Side-chain replacements in a nanobody modelled against a nucleotide hydrolase

The target is the oxidized purine nucleoside triphosphate hydrolase of Candidatus Kaiserbacteria.

Target sequence: MQVTVCFLLREEKVCLAQKRRTYGIGLWNGYGGRVKDGEFVEACAIRETHEESSVHVSPDNLVKTAVVRIYRGGEFQYELHVFLARTWEGEPQESEEMGPPRWFRFNRLGALPLLDMFSDDLVWLPRALSGEKFEADAYLSLEGDATDRVVFRKATFR

Starting nanobody, numbered sequentially along the chain: QVQLQESGGGLVQAGGSLRLSCAVSGSTLSDYNMDWYRQAPGKQRELVASLLGHGDAFYADSVKGRFTITRDNAKNTVYLQMNSLKPEDTAVYYCHAYRRRRKDRGGEEDYWGQGTQVTVSS

In silico complex, binder last:
Amino acid sequence: MQVTVCFLLREEKVCLAQKRRTYGIGLWNGYGGRVKDGEFVEACAIRETHEESSVHVSPDNLVKTAVVRIYRGGEFQYELHVFLARTWEGEPQESEEMGPPRWFRFNRLGALPLLDMFSDDLVWLPRALSGEKFEADAYLSLEGDATDRVVFRKATFR
Amino acid sequence: QVQLQESGGGLVQAGGSLRLSCAVSGSTLSDYNMDWYRQAPGKQRELVASLLGHGDAFYADSVKGRFTITRDNAKNTVYLQMNSLKPEDTAVYYCHAYRRRRKDRGGEEDYWGQGTQVTVSS
């Protein structure tokens, strides 16, 4: 299973919203969802961002920064494709899937709501938001509420 | 009810061109993301081109630069212009429409055409 997330960036802030549905209800995240069987990953990122925030990110403004493989109790769960965008059409709005948008500084320790995000975000998300490109394997606890380790690798994508 | 009808397939020599059409009835084309898939004998069906509702187009690497997906909202029709055709492009081509279900139910609705055969001879 492949999943996308797109983080909208403005200056040194990232737009996050609380999930209203599906996996991770109540957690802060960027906009994204499941890649359909056969769907292009970038198409999914753009489609889900628009559906969840009313924002249109053109393909030229979508920057892939990471691929994170998620494991729970040693078992593979999904592959997360992480995108950034600094230019888009419209303003983020809440939707049926995502709550009201809020802007958080990501260049200051403790500004991100990391304790109210997926536990692996604590380890890799600050690096991705700074523009570092990487691949990673995130090993979560069996319950999925804590991260045992994240193993970083050199990105194979461009 | 939403229906998709493909046309424009046929036999063509390598290097030739074809334009496939997918007419949408029972709903408005602009409400959907539109795809073209293809399936060659003995192979799995693969996504060839995708056109999102906002007009962003995406292509499989094997057809990039040769195929173009477009739409005509006035005719409620999606097209796949196929240029510089190769024998490897021989397949049944399927039109596919999808969107997120509105309101109370999660998931998506999707519709498939019956397919149109494209045969590229050497």

None of these nanobodies has been made or assayed, so every structure and outcome described here is a prediction.

The first variant carries R100D in CDR3 and ranks worse than the starting design, which remains the baseline. The binder's Arg100 rests against the target's Glu51, whereas the aspartate variant has no reliable pose. Putting a negative charge near a glutamate is plausibly unfavorable in this form of the loop.

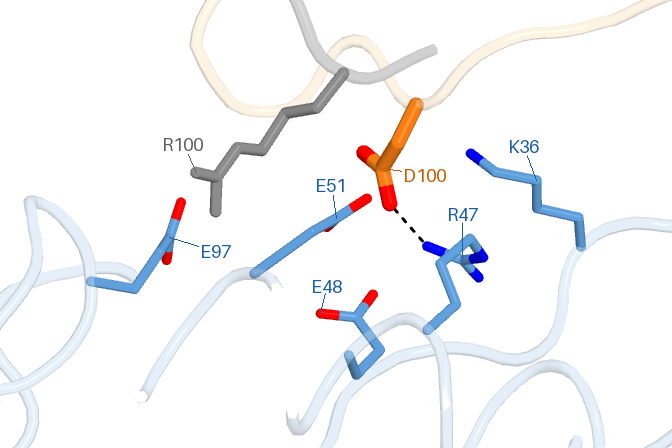
R100D, with the old side chain in gray, the new in orange, and target residues including Arg47, Glu48 and Glu51 in blue. Here and below, any dashes link polar atoms that lie close in one sampled model; some don't hold up in repeat predictions, and the text doesn't count them.

Combining L52E and F58L in CDR2 with K103Y in CDR3 ranks far worse. In the baseline, Leu52 lies on the target's helical Ala43, Ile46 and Arg47, Phe58 covers Phe40, Glu42, Ala43, Ile46 and Pro59, and Lys103 only grazes Arg21 and Glu96. The variant cannot be placed with confidence. Adding charge and removing a ring over a largely nonpolar patch could both be costly, but their effects are not separated.

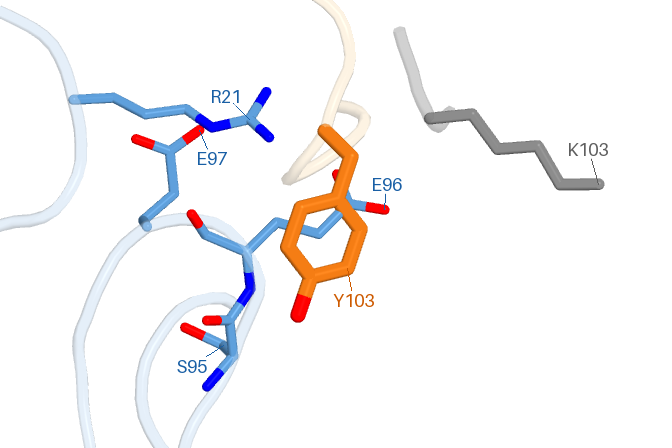
K103Y, overlaid on the earlier pose, near target Arg21, Glu96 and Glu97.

L52M, Y98F and K103A together also rank far worse, with no dependable pose. The binder's Tyr98, in CDR3, lies against the target's Lys36 and Arg47 and hydrogen-bonds to Glu39. Phenylalanine lacks the hydroxyl for such a bond, and methionine changes the shape at position 52, though no single replacement can be blamed.

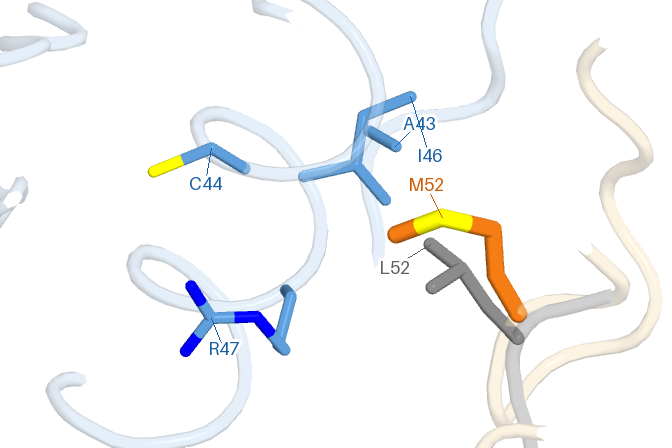
L52M, overlaid on the earlier pose, beside target Ala43, Ile46 and Arg47.

With L52F alone, the design ranks far worse and its placement becomes uncertain. Phenylalanine is nonpolar like leucine, so the space over the target's Ala43, Ile46 and Arg47 appears to select for size and shape as well.

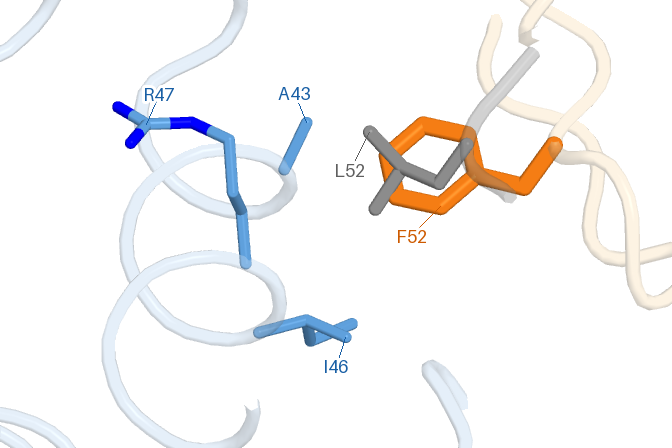
L52F beside target Ala43, Ile46 and Arg47.

R100E ranks far worse than the baseline. The arginine's contact with the target's Glu51 gives way to an unsettled complex, suggesting that a longer acid does not relieve the charge mismatch in this loop.

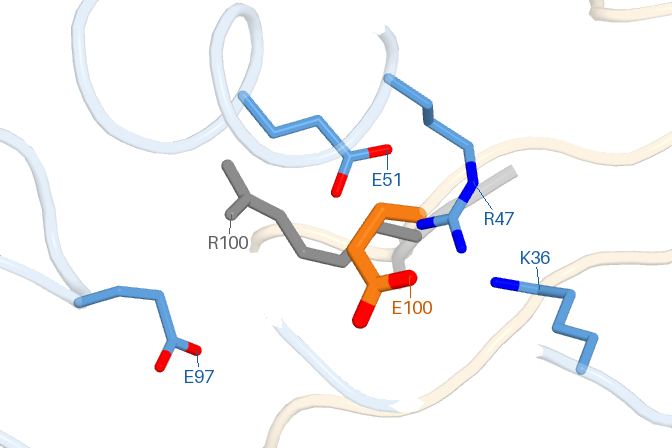
R100E with target Lys36, Arg47, Glu51 and Glu97.

The CDR3 replacement R105K ranks better and becomes the baseline. Neither arginine nor lysine makes a persistent contact with the target here, so the contacts at this position leave the gain unexplained.

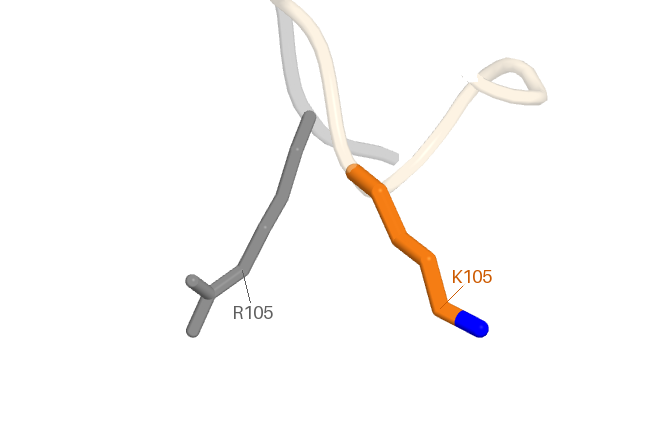
R105K, with no target residue near enough to be drawn.

Y59D in CDR2, with R100K and G106S in CDR3, ranks about the same and is not kept. In the current baseline, Arg100 forms salt bridges with the target's Glu48 and Glu51 but sits near the like-charged Arg47. Lysine still rests on Glu51 and pairs with Glu97 instead, perhaps an even exchange. The binder's position 59 only brushes Phe40 with either side chain, and Ser106 gains a marginal touch on Arg21.

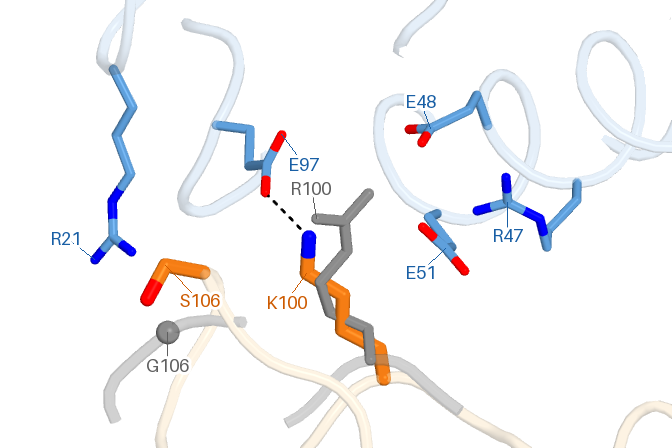
R100K and G106S with target Arg21, Glu48, Glu51 and Glu97.

A variant pairing Y98E with R102S in CDR3 ranks far worse and has no trustworthy pose. Arg102 scarcely reaches the target's Glu96, while Tyr98 lies against Lys36 and Arg47. Glutamate might complement those charges but cannot supply a ring's flat surface, making it the likelier, though unproven, cause.

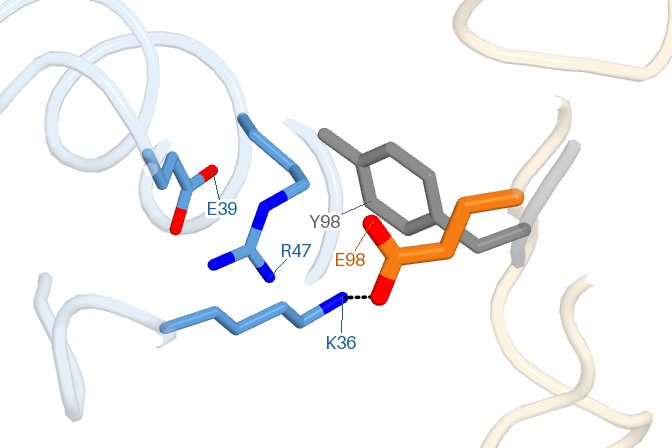
Y98E with target Lys36, Glu39 and Arg47.

R100D, now on the Lys105 baseline, ranks worse. The aspartate forms salt bridges with the target's Lys36 and Arg47, but it is also close to Glu48 and Glu51, the arginine's former partners. The binder's Lys103 also stops packing against Glu96. In this arrangement, the new attractions seem not to repay the repulsion and lost contacts.

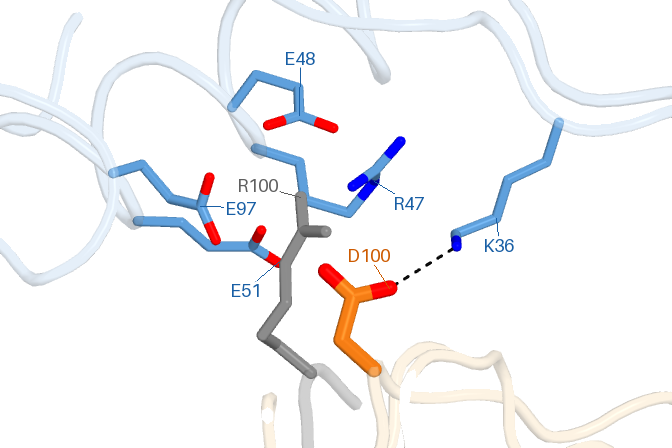
R100D among target Lys36, Arg47, Glu48 and Glu51.

H54I in CDR2, together with Y98E and K103R, ranks far worse. In the baseline, His54 leans on the target's His50 and His56, Tyr98 on Lys36 and Arg47, and Lys103 makes backbone hydrogen bonds with Arg21 and Glu96. No reliable pose shows what becomes of these contacts, although Y98E is shared with an earlier large loss.

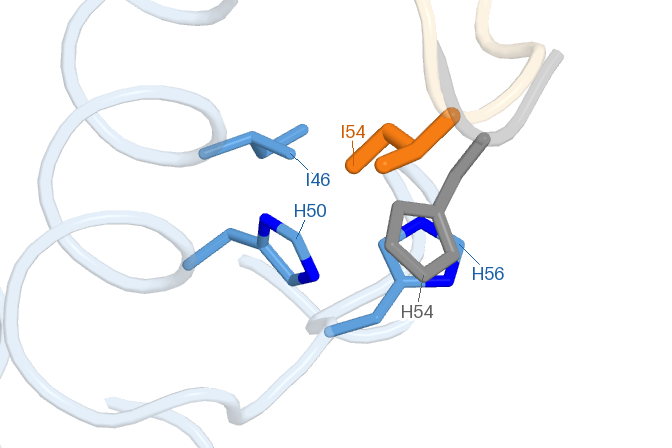
H54I with target Ile46, His50 and His56.

The combination of Y59R, Y98I and R100N likewise ranks far worse, without a settled pose. The binder's Tyr59 contributes little contact, but the other replacements remove both the ring against the target's Lys36 and Arg47 and the charge pairing with Glu48 and Glu51. Either loss could matter.

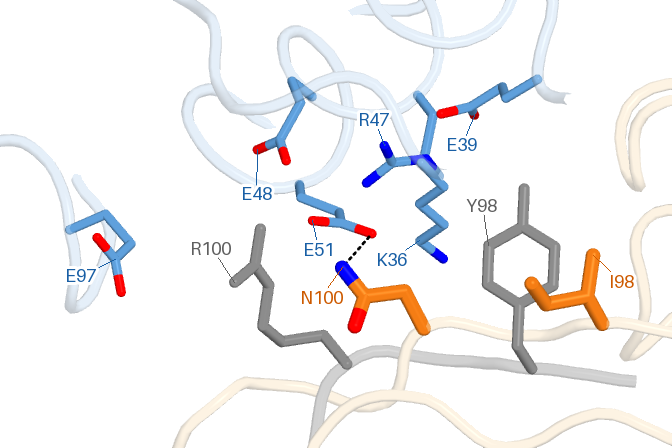
R100N and Y98I with target Lys36, Arg47, Glu48 and Glu51.

On its own, H54I ranks better and is carried forward. Isoleucine sits against the target's His50 and His56 just as histidine does, and the gain comes despite Lys103 losing its packing on Glu96. A branched nonpolar side chain may fit these rings more snugly. The earlier loss with H54I therefore probably reflects its companion replacements.

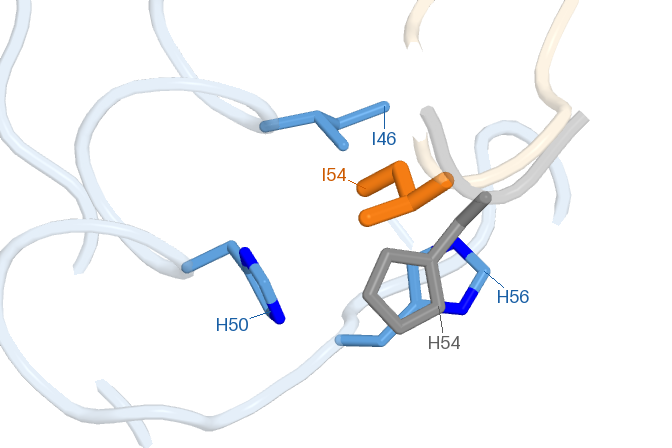
H54I beside target Ile46, His50 and His56.

N33H in CDR1 and S50T in CDR2 jointly rank better, and both enter the baseline. Asn33 hardly reaches the target's Arg47, whereas histidine lies against it. Threonine keeps the serine's contact with Phe40 and adds a methyl group. Both plausibly fill out the interface, but neither is assessed alone.

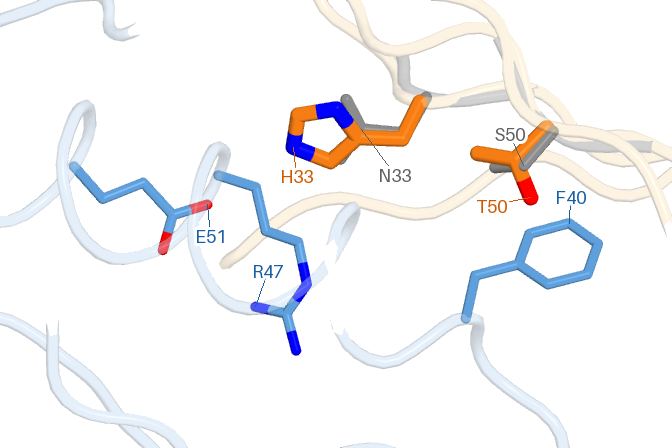
N33H and S50T with target Phe40, Arg47 and Glu51.

Three CDR3 replacements, R99P, R100D and R102S, rank better as a group and are all retained. Arg100 gives up salt bridges with the target's Glu48, Glu51 and Glu97, leaving Asp100 near the like-charged Glu51, and the binder's Glu108 loses its bridge to Lys36. In return, the loop gathers around Glu51: Ser102 packs against it, Pro99 just reaches it, and the unchanged Arg101 adds packing and a backbone hydrogen bond. Neither Arg99 nor Arg102 has a steady contact beforehand. Proline restricts the backbone and may favor this arrangement. Since R100D alone ranks worse on two earlier baselines, the gain is probably a property of the reshaped loop rather than of the aspartate itself.

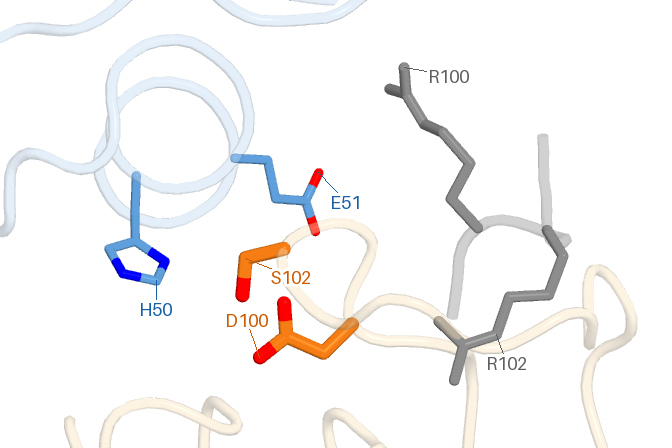
R100D and R102S near target His50 and Glu51, with the old binder overlaid on the new pose.

H33F ranks far worse and leaves the pose in doubt. In this baseline, His33 both rests on the target's Arg47 and hydrogen-bonds to Glu51. Phenylalanine is larger and cannot make that bond. As asparagine is also accommodated here, this charged neighborhood appears to prefer a polar side chain of modest size.

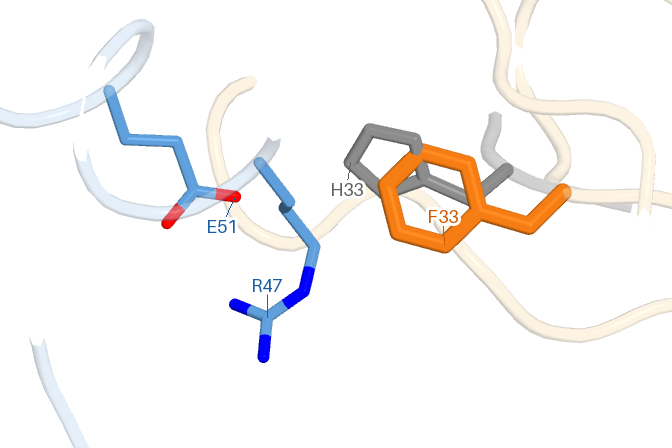
H33F with target Arg47 and Glu51.

When H33F is joined by Y98L and D100S, the result again ranks far worse, with no credible placement. Serine removes a negative charge near the target's Glu51, but the other side chains cannot reproduce the hydrogen bonds from His33 to Glu51 and Tyr98 to Glu39. H33F is enough for a large loss, so little can be inferred about its companions.

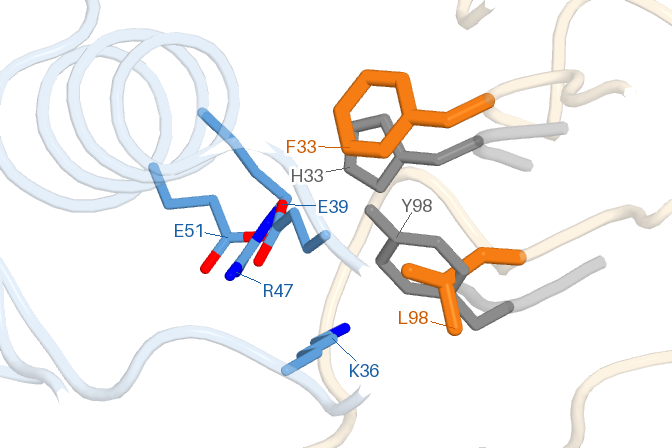
Y98L and H33F with target Lys36, Glu39, Arg47 and Glu51.

T50S, F58W and Y59F, all in CDR2, rank far worse, and the model finds no secure pose. All three original residues meet the target's Phe40, Tyr59 only faintly. Serine at 50 is tolerated in earlier baselines, so suspicion falls on tryptophan, which may be too bulky for the surface that Phe58 covers between Phe40 and Pro59. The variant does not isolate that effect.

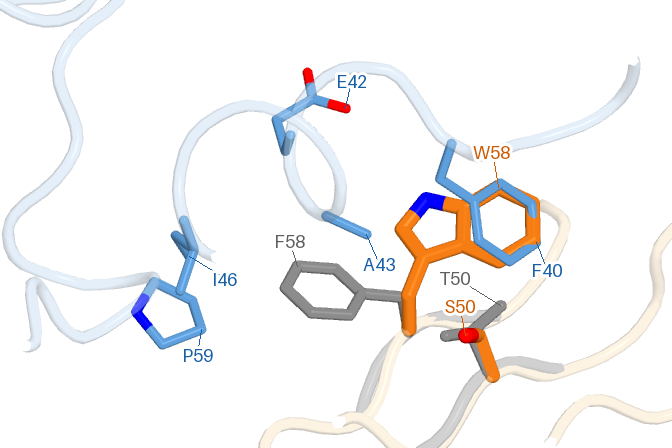
F58W and T50S, overlaid on the earlier pose, with target Phe40, Ala43, Ile46 and Pro59.

The best design carries N33H, S50T, H54I, R99P, R100D, R102S and R105K. It ranks far better than the start, and its interface is predicted with confidence.

Final sequence: QVQLQESGGGLVQAGGSLRLSCAVSGSTLSDYHMDWYRQAPGKQRELVATLLGIGDAFYADSVKGRFTITRDNAKNTVYLQMNSLKPEDTAVYYCHAYPDRSKDKGGEEDYWGQGTQVTVSS

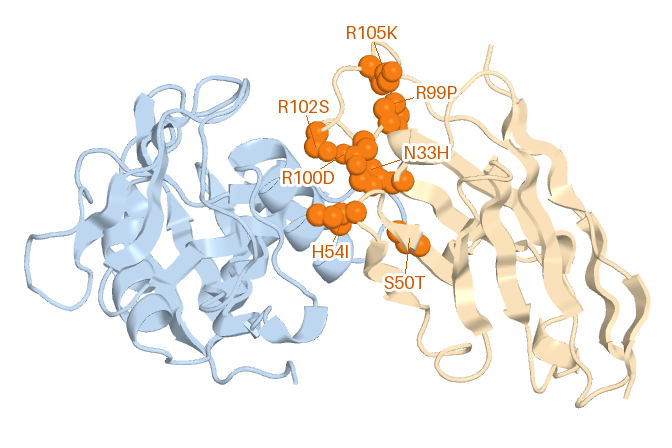
The final complex, with the target pale blue, the binder pale orange and the replaced side chains as orange spheres.

The predictions favor a binder that covers the target's Phe40, Ala43, Ile46 and Pro59 with closely fitted, mostly nonpolar side chains. Leu52 and Phe58 form the center of this cover, while Thr50 and the framework residues Leu47 and Ala60 meet Phe40. At its edge, Ile54 suits the target's His50 and His56, and the binder's Asp56 hydrogen-bonds to His56.

On the charged side, the models favor groups that both pack and hydrogen-bond: Tyr98 against the target's Lys36, Glu39 and Arg47, and His33 against Arg47 and Glu51. They also favor a CDR3 that meets Glu51 through Arg101 and Ser102, even at the cost of salt bridges. They argue against phenylalanine at binder positions 33 or 52, and against an acid at 100 introduced without the neighboring loop changes. Replacing Phe58 or Tyr98 also looks risky, since every such variant ranks far worse, although always in combination with other replacements.